# An antibody Fv against a KTSC domain protein

The target was a KTSC domain-containing protein from Burkholderiaceae, and the sequence used may be just one domain of it. The site comprised a glycine-rich loop near the N-terminus, a neighbouring patch of strands and a short helix.

Target sequence: MQPYRNVAGNSGVTAFEILRDGIRVRFADGRTYLYTYRESGRTHVEQMKQRARAGRGLSSYISQTHVPYADKTDRRHD

The binder was an antibody Fv, which began as: VH: QVQLQQSGAELSKPGASVKMSCKASGYTFTYHAMHWIKQRPGQGLEWIGYIDPDVGYTEYNQNFKDKATLTADKSSSTAYMELSSLTSEDSAVYYCARLGNSTSYWGQGTTLTVSS VL: DIQLTQSPSSLAVSAGDNVTMSCKSSQSLTLYPIGMDQLAWYQQKPGQSPKLLIYWASNRASGVPDRFTGSGSGTDFTLTISRVQVEDLAIYYCHQMYNGQTFGGGTKLEIK

Predicted structure:
Amino acid sequence: MQPYRNVAGNSGVTAFEILRDGIRVRFADGRTYLYTYRESGRTHVEQMKQRARAGRGLSSYISQTHVPYADKTDRRHD
Amino acid sequence: QVQLQQSGAELSKPGASVKMSCKASGYTFTYHAMHWIKQRPGQGLEWIGYIDPDVGYTEYNQNFKDKATLTADKSSSTAYMELSSLTSEDSAVYYCARLGNSTSYWGQGTTLTVSS
Amino acid sequence: DIQLTQSPSSLAVSAGDNVTMSCKSSQSLTLYPIGMDQLAWYQQKPGQSPKLLIYWASNRASGVPDRFTGSGSGTDFTLTISRVQVEDLAIYYCHQMYNGQTFGGGTKLEIK
Repeated sequence: MQPYRNVAGNSGVTAFEILRDGIRVRFADGRTYLYTYRESGRTHVEQMKQRARAGRGLSSYISQTHVPYADKTDRRHD
Repeated sequence: QVQLQQSGAELSKPGASVKMSCKASGYTFTYHAMHWIKQRPGQGLEWIGYIDPDVGYTEYNQNFKDKATLTADKSSSTAYMELSSLTSEDSAVYYCARLGNSTSYWGQGTTLTVSS
Repeated sequence: DIQLTQSPSSLAVSAGDNVTMSCKSSQSLTLYPIGMDQLAWYQQKPGQSPKLLIYWASNRASGVPDRFTGSGSGTDFTLTISRVQVEDLAIYYCHQMYNGQTFGGGTKLEIK
């Protein structure tokens, strides 16, 4: 995963991984969520990828639109 | 050590413009937004906006869109705020700040006085 | 736009008292999917810049005494100061970063 830039300083997201048909997002509690075209919708996934690359707006997008996730992992350690 | 050093006090007349600065040190300037906050005498804190100094992206409080302009100079690690069409309502202390979830760093404030 | 309403606007207490102050948000500050609340508390002493006290609603920032306690969730948040000290004279602001940036109107604490 690559670090999320968190430009504004207010994000609950710490890292992300761009996939062909999805995106993985790690949050401040250490949990990782998988979002896919199938479970989350292509529009949401592409909006999330754009915000992830920009380093801003990803956490608020997920929270305000309640993007459904395909999978969740417990707290992990790199 | 993170430090935000703001420019000195300003005395201006109504209708003029003023540009104040915030010089950052102790961190990579382009990695973090610079926020600006207004505080009128005896009043609370009012968020103005932020700039992403890496790409120049800005967000503003709606109340300041026609009042404030945020810019940054990467080479000097300095953020700027320009206030236009000054009125007595613009008399305040202005802070620059790097705001984070678990840490924050604030400049010492720049006092602007607008008088006839 | 998210509005934060603080109460009371001011209060005066004796050193050693316990105090509470409220911050109410016009909408939930709970981050989906992790369930953390993006509400902070700041202290501003006379003549000083604001200082972060509490983040994520209940976590104390580095160096903040344990007599400062943040609690609440969703739309309703509380800052509690136990055994208030003379140096706690300040204005206390809540701050949200859930969507945009908003400060509450502040609660002024005076020590008799």

All the structures and outcomes here came from a structural model, so they are plausible predictions that no experiment has checked. H: and L: mark the binder's heavy and light chains, numbered sequentially along each, and residues without a prefix belong to the target. Each trial was compared with the parent sequence, meaning the best design up to that point.

At the start, the heavy chain lay along the target loop from R5 to S11 and also reached R56. The light chain shared N10 with it and covered the strand residues F27 and Y33 and the helix around S63.

## The two flanks of the site

The first trial, H:T30N/H:D52I, ranked worse than the parent sequence. H:D52, in CDR-H2, had formed salt bridges with R5 and R56 while resting against V7. Isoleucine kept the contact with V7 but had no charge to offer the arginines. In CDR-H1, the backbone hydrogen bond from H:T30 to R5 also disappeared. Losing an acid between two positive charges seemed the likelier cost, though the edits were not tested apart.

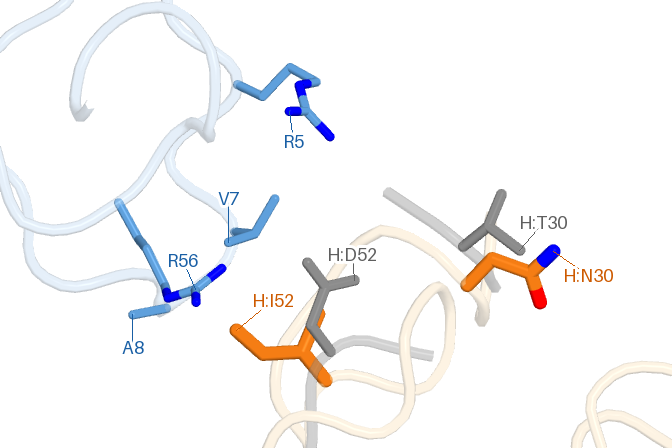
H:D52I and H:T30N near R5, V7, A8 and R56, with old side chains in gray, new ones in orange and target residues in blue. The close-ups each come from a single predicted structure, whose polar contacts are dashed; some don't hold up in repeat predictions, and the text doesn't count them.

With H:D54M/H:Y57T/L:L31F/L:Y32K, predicted affinity was far lower, and the model could no longer place the antibody with confidence. H:D54 and L:L31 had only grazed the target, but the tyrosines had been well engaged. H:Y57 had leaned on R56, and L:Y32 had lain against I62, S63 and H66, with hydrogen bonds to S63 and the V67 backbone. Removing an aromatic ring from each flank may have been too much at once.

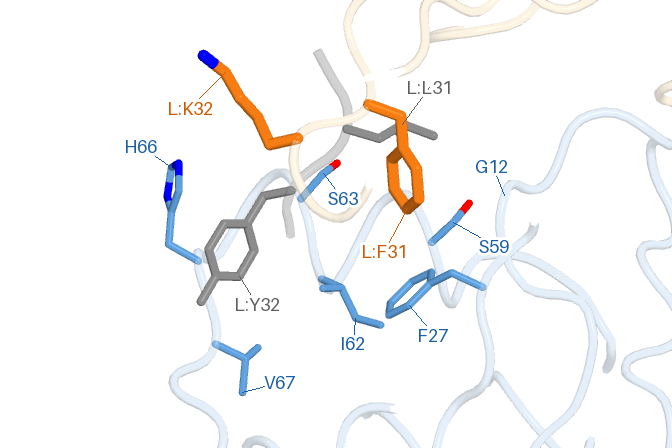
L:Y32K and L:L31F beside G12, F27 and the target stretch from S59 to V67.

## CDR-H3 and the light chain around the glycine-rich loop

Next came H:G100R/L:I34L, which ranked about level with the parent sequence. In CDR-H3, the glycine had hardly reached G9, whereas arginine packed against it and hydrogen-bonded to the N6 backbone. In CDR-L1, leucine met F27 and D29 just as isoleucine had. Meanwhile, H:D52 lost its salt bridge to R56 and L:W56 slipped off G12. Gains and losses may have cancelled, and neither edit was kept.

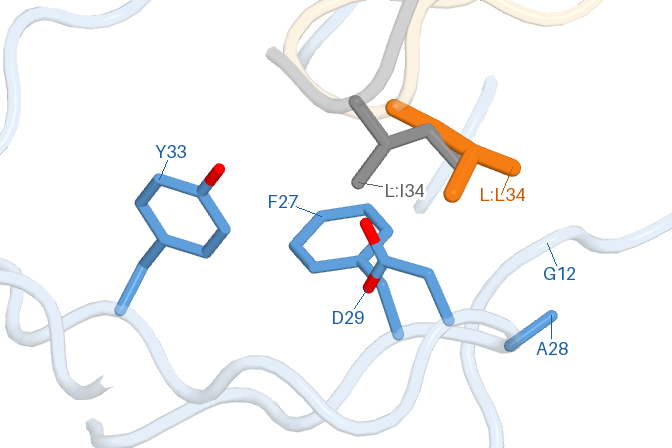
L:I34L among G12, F27, A28, D29 and Y33.

Computed binding went up with H:G100R/L:M97R. This time H:R100 hydrogen-bonded to the backbone of R5 and N6 and packed against N6 and G9. In CDR-L3, methionine had engaged only N10; arginine preserved those contacts, added hydrogen bonds to the backbone of A8 and G9, and lay against G9.

Why might arginine suit this loop? Small residues such as glycine and alanine leave backbone carbonyls exposed, and a long side chain tipped with hydrogen-bond donors can reach them. That apparently outweighed losing the bridge from H:D52 to R56 and the contact of L:Y98 with S63. Both edits entered the parent sequence.

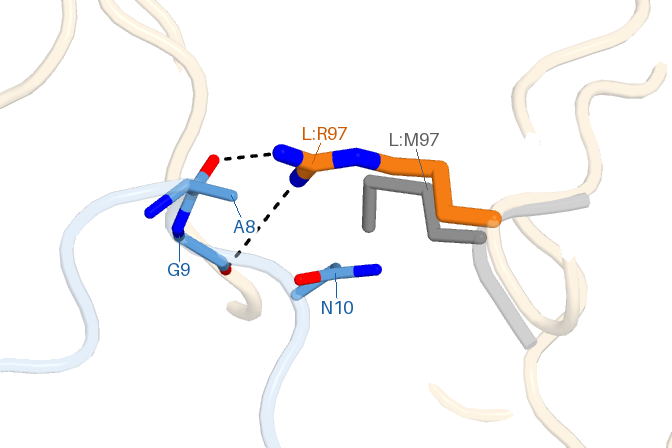
L:M97R next to A8, G9 and N10.

L:G35P/L:Q38K left predicted affinity essentially unchanged. Neither glycine nor proline at L:35 held any lasting contact, and lysine at L:38 hydrogen-bonded to the N10 backbone as glutamine had. L:W56 merely traded G12 for A28. One donor seemed to serve as well as the other, and the parent sequence stayed as it was.

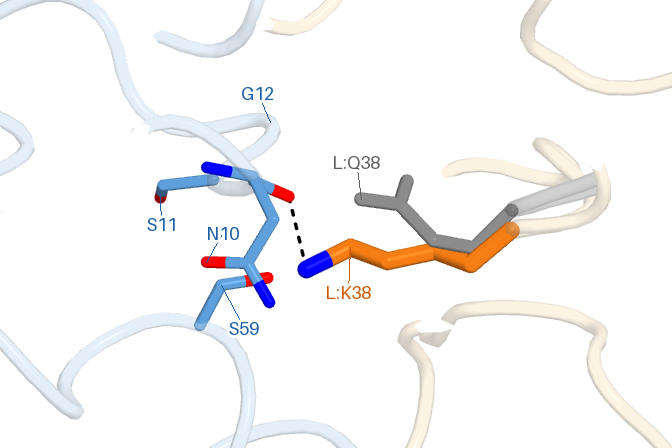
L:Q38K with N10, S11, G12 and S59.

The single edit H:R100T ranked worse. Threonine only brushed G9, giving up arginine's hydrogen bonds to the R5 and N6 backbone along with its packing. H:D52 regained R56 and L:Y98 regained S63, yet that did not compensate. Here we had direct evidence that the arginine mattered, probably because of its reach.

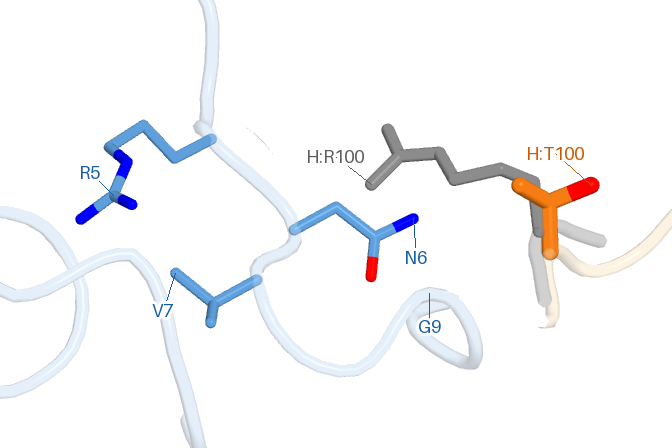
H:R100T beside R5, N6, V7 and G9.

For H:Y31S/H:Y50R/H:R100K/L:P33Y, computed binding went down. Lysine at H:100 kept the backbone hydrogen bonds but no longer packed against N6. Arginine at H:50 still met A8, and H:31 remained marginal. At L:33, proline had sat on F27 and Y33, while the bulkier tyrosine kept F27 and exchanged Y33 for S59 and S63.

The heavy chain's contacts shifted too. H:D52 and H:D54 paired with R56, but H:T30 and H:D52 let go of R5, and H:Y57 came off R56. No single edit could be blamed for such a broad rearrangement.

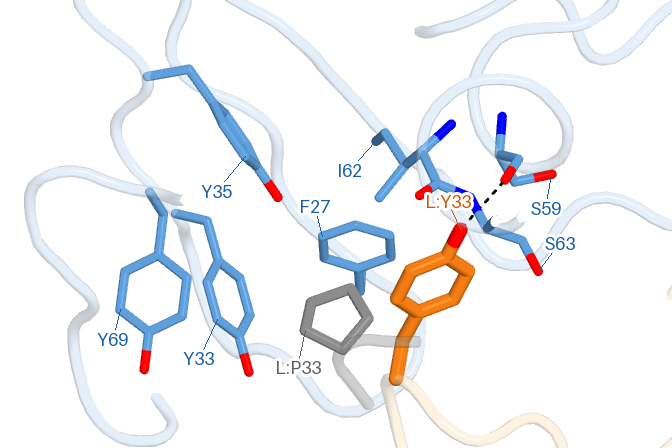
L:P33Y among F27, Y33, Y35, S59, I62, S63 and Y69.

## The strand patch and the heavy-chain contacts

On its own, L:I34S gave a lower predicted affinity. Isoleucine had spanned F27 and D29, and serine reached only F27. A small polar side chain presumably covered too little of this surface, particularly beside a phenylalanine ring.

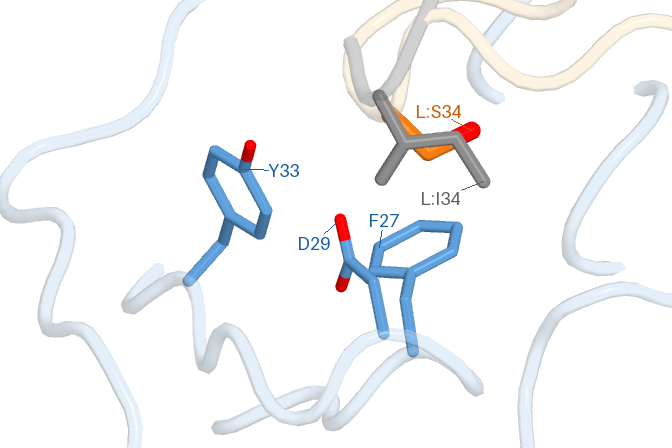
L:I34S near F27, D29 and Y33.

H:A33F/H:R100Y ranked far worse, and no reliable binding geometry emerged. H:A33 had sat against V7, close enough for their backbones to hydrogen-bond, so a phenyl ring may simply not have fitted. Tyrosine at H:100 also removed the flexible, positively charged donor that had reached R5 and N6. Either change could have unseated the loop.

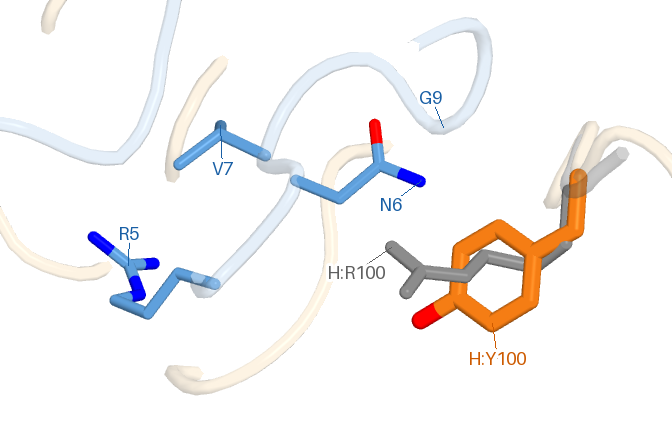
H:R100Y laid onto the parent sequence's pose, with R5, N6, V7 and G9.

The combination H:H35Y/H:Y57H/H:N101G/L:Y32T lowered computed binding. Locally, two edits looked useful: tyrosine at H:35 kept the hydrogen bond to the A8 backbone and added packing, and histidine at H:57 added a hydrogen bond to R56.

The other two removed side-chain contacts. Glycine at H:101 retained the backbone pairing with G9 but lost asparagine's hold on N10 and S11. Threonine at L:32 retained the backbone bond to S63 but no longer covered I62, S63 and H66. H:T30 also released R5, and L:R97 stopped packing on G9. The backbone bonds that survived were apparently not enough.

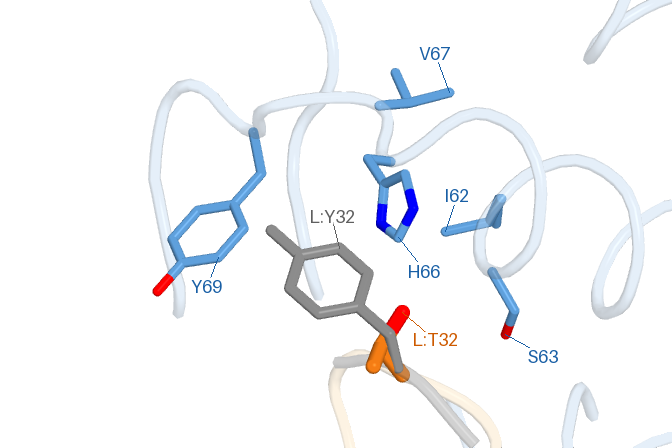
L:Y32T beside I62, S63, H66, V67 and Y69.

After H:Y57I/L:P33G, predicted affinity was much lower and the antibody's position was uncertain. Isoleucine replaced the flat ring that had rested on R56. Glycine removed the proline that had fitted against F27 and Y33, and it may also have loosened CDR-L1, since proline restrains a backbone and glycine frees it. Again both flanks had changed together, so their effects could not be separated.

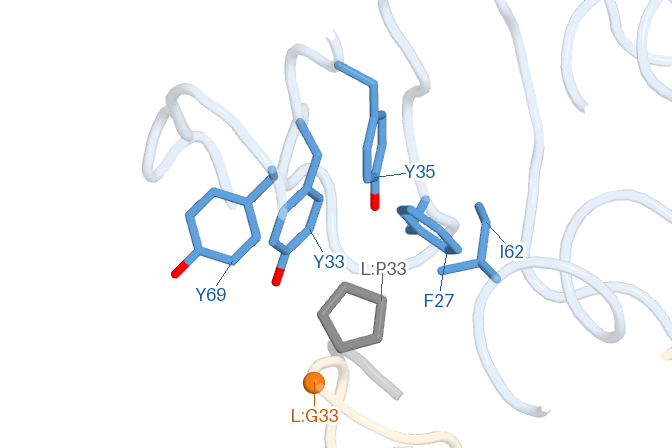
L:P33G with F27, Y33, Y35, I62 and Y69.

Then L:I34L returned, this time alone, and it ranked better. Leucine touched the same F27 and D29 as isoleucine, so the visible differences lay elsewhere. L:Y98 settled against S63 and Q64, L:W56 moved from G12 to A28, and L:R97 gave up its packing on G9. Branching one carbon farther from the backbone may have let the light chain seat differently. The edit joined the parent sequence, although it had brought no net gain earlier when paired with H:G100R, before L:M97R was present.

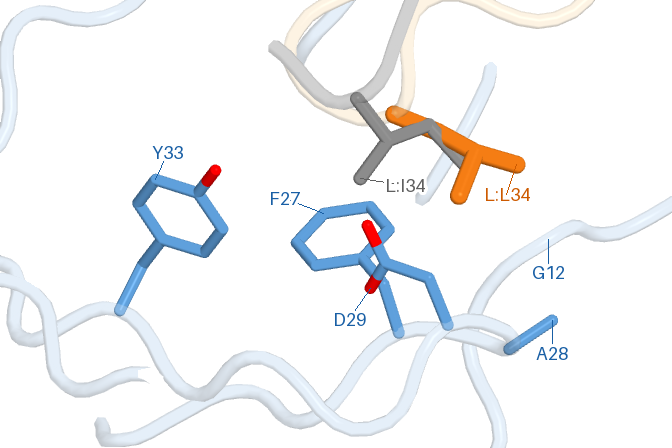
L:I34L surrounded by G12, F27, A28, D29 and Y33.

## The rim and the centre of the interface

Predicted affinity was higher with H:H32Y/H:D54E/L:L31M/L:M36K, and all four edits were carried forward. They all sat at the rim. H:32 lost its faint touch on V7, H:54 still just skimmed R5, L:31 stayed barely within reach of S59 and S63, and L:36 had no stable contact before or after. Elsewhere, L:Q38 gained packing on N10 while L:Y32 lost its packing on S63. The contacts did not explain this improvement.

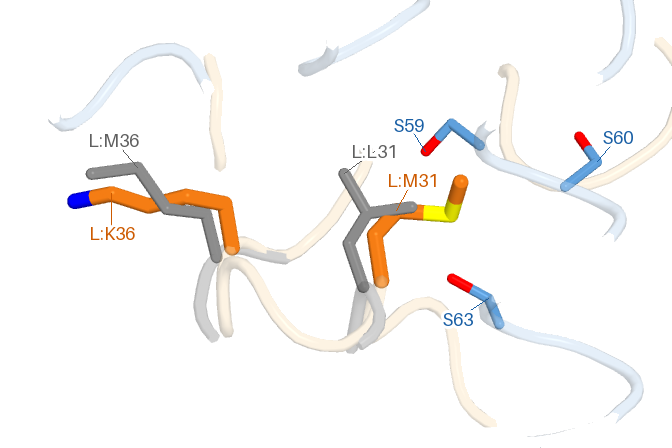
L:L31M and L:M36K, shown with S59, S60 and S63.

Computed binding fell sharply with H:D52E/H:L99H/H:N101G/L:R97W. The longer glutamate bridged both R5 and R56, where aspartate had held only R5. H:99 stayed marginal, and L:Y98 gained hydrogen bonds to S63 and Q64.

But look at the glycine-rich loop. Tryptophan at L:97 still engaged N10 but lacked arginine's bonds to A8 and G9. Glycine at H:101 lost N10, S11 and even the backbone pairing with G9, while packing by H:Y50 and H:R100 fell away too. New contacts on the flanks seemed unable to make up for a weakened centre.

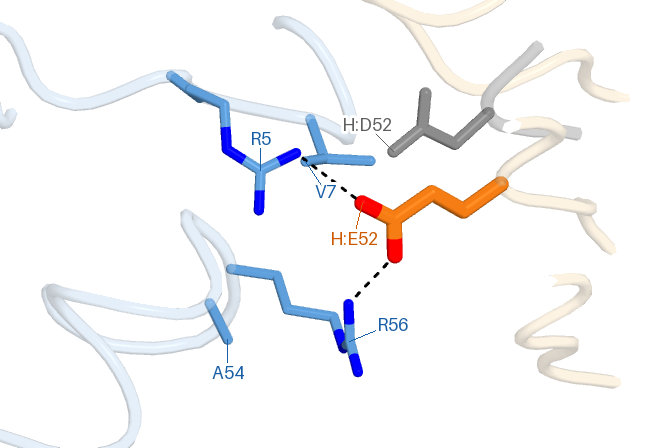
H:D52E near R5, V7, A54 and R56.

H:Y50K/H:D52S/H:L99I/H:N101P ranked far below the parent sequence, with no trustworthy placement on the target. H:L99 had been peripheral, but the other edits removed the ring lying on V7 and A8, the charge paired with R5, and the asparagine holding N10 and S11. Proline also lacks a backbone NH, which could have broken the pairing with G9.

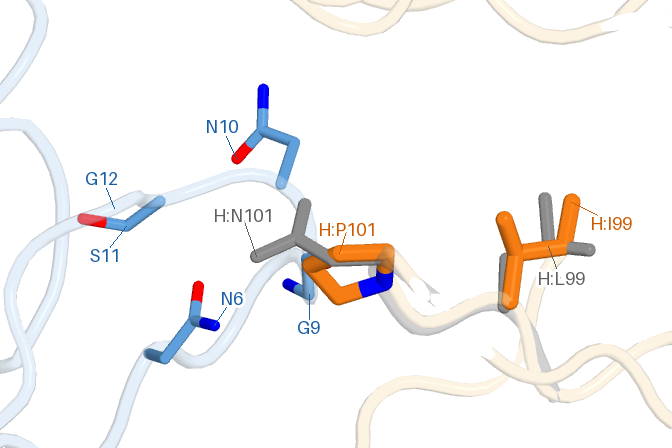
H:N101P and H:L99I laid onto the parent sequence's pose, with N6, G9, N10, S11 and G12.

## The interface as a whole

The best design carried H:H32Y/H:D54E/H:G100R/L:L31M/L:I34L/L:M36K/L:M97R. It ranked far better than the starting antibody, and its interface was predicted with confidence.

Final sequence: VH: QVQLQQSGAELSKPGASVKMSCKASGYTFTYYAMHWIKQRPGQGLEWIGYIDPEVGYTEYNQNFKDKATLTADKSSSTAYMELSSLTSEDSAVYYCARLRNSTSYWGQGTTLTVSS VL: DIQLTQSPSSLAVSAGDNVTMSCKSSQSLTMYPLGKDQLAWYQQKPGQSPKLLIYWASNRASGVPDRFTGSGSGTDFTLTISRVQVEDLAIYYCHQRYNGQTFGGGTKLEIK

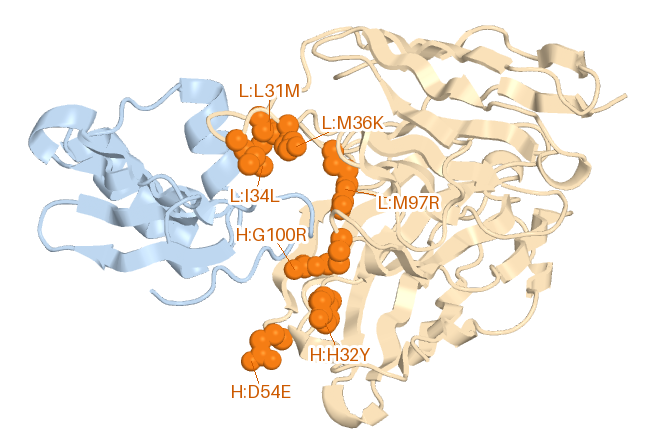
The whole final complex, with the target in pale blue, the binder in pale orange and the side chains that differ from the start as orange spheres.

So what did this target want? The predictions favored polar groups that could reach the exposed backbone from R5 to S11: arginines at H:100 and L:97, asparagine at H:101, and hydrogen-bonding side chains at H:35 and L:38. Around them, the better-ranked designs kept a small H:A33 against V7, tyrosine at H:50 over V7 and A8, an acid at H:52 for R5, and a ring at H:57 for R56.

On the light-chain flank, the predictions favored tyrosine at L:32 by the helix, proline at L:33 on F27 and Y33, and leucine at L:34 across F27 and D29. The evidence was most direct for H:100 and L:34, the positions edited alone, where short polar replacements ranked worse. More tentatively, the model argued against adding bulk at H:33, putting glycine or proline at H:101, removing the charge at H:52, or stripping the rings from both flanks.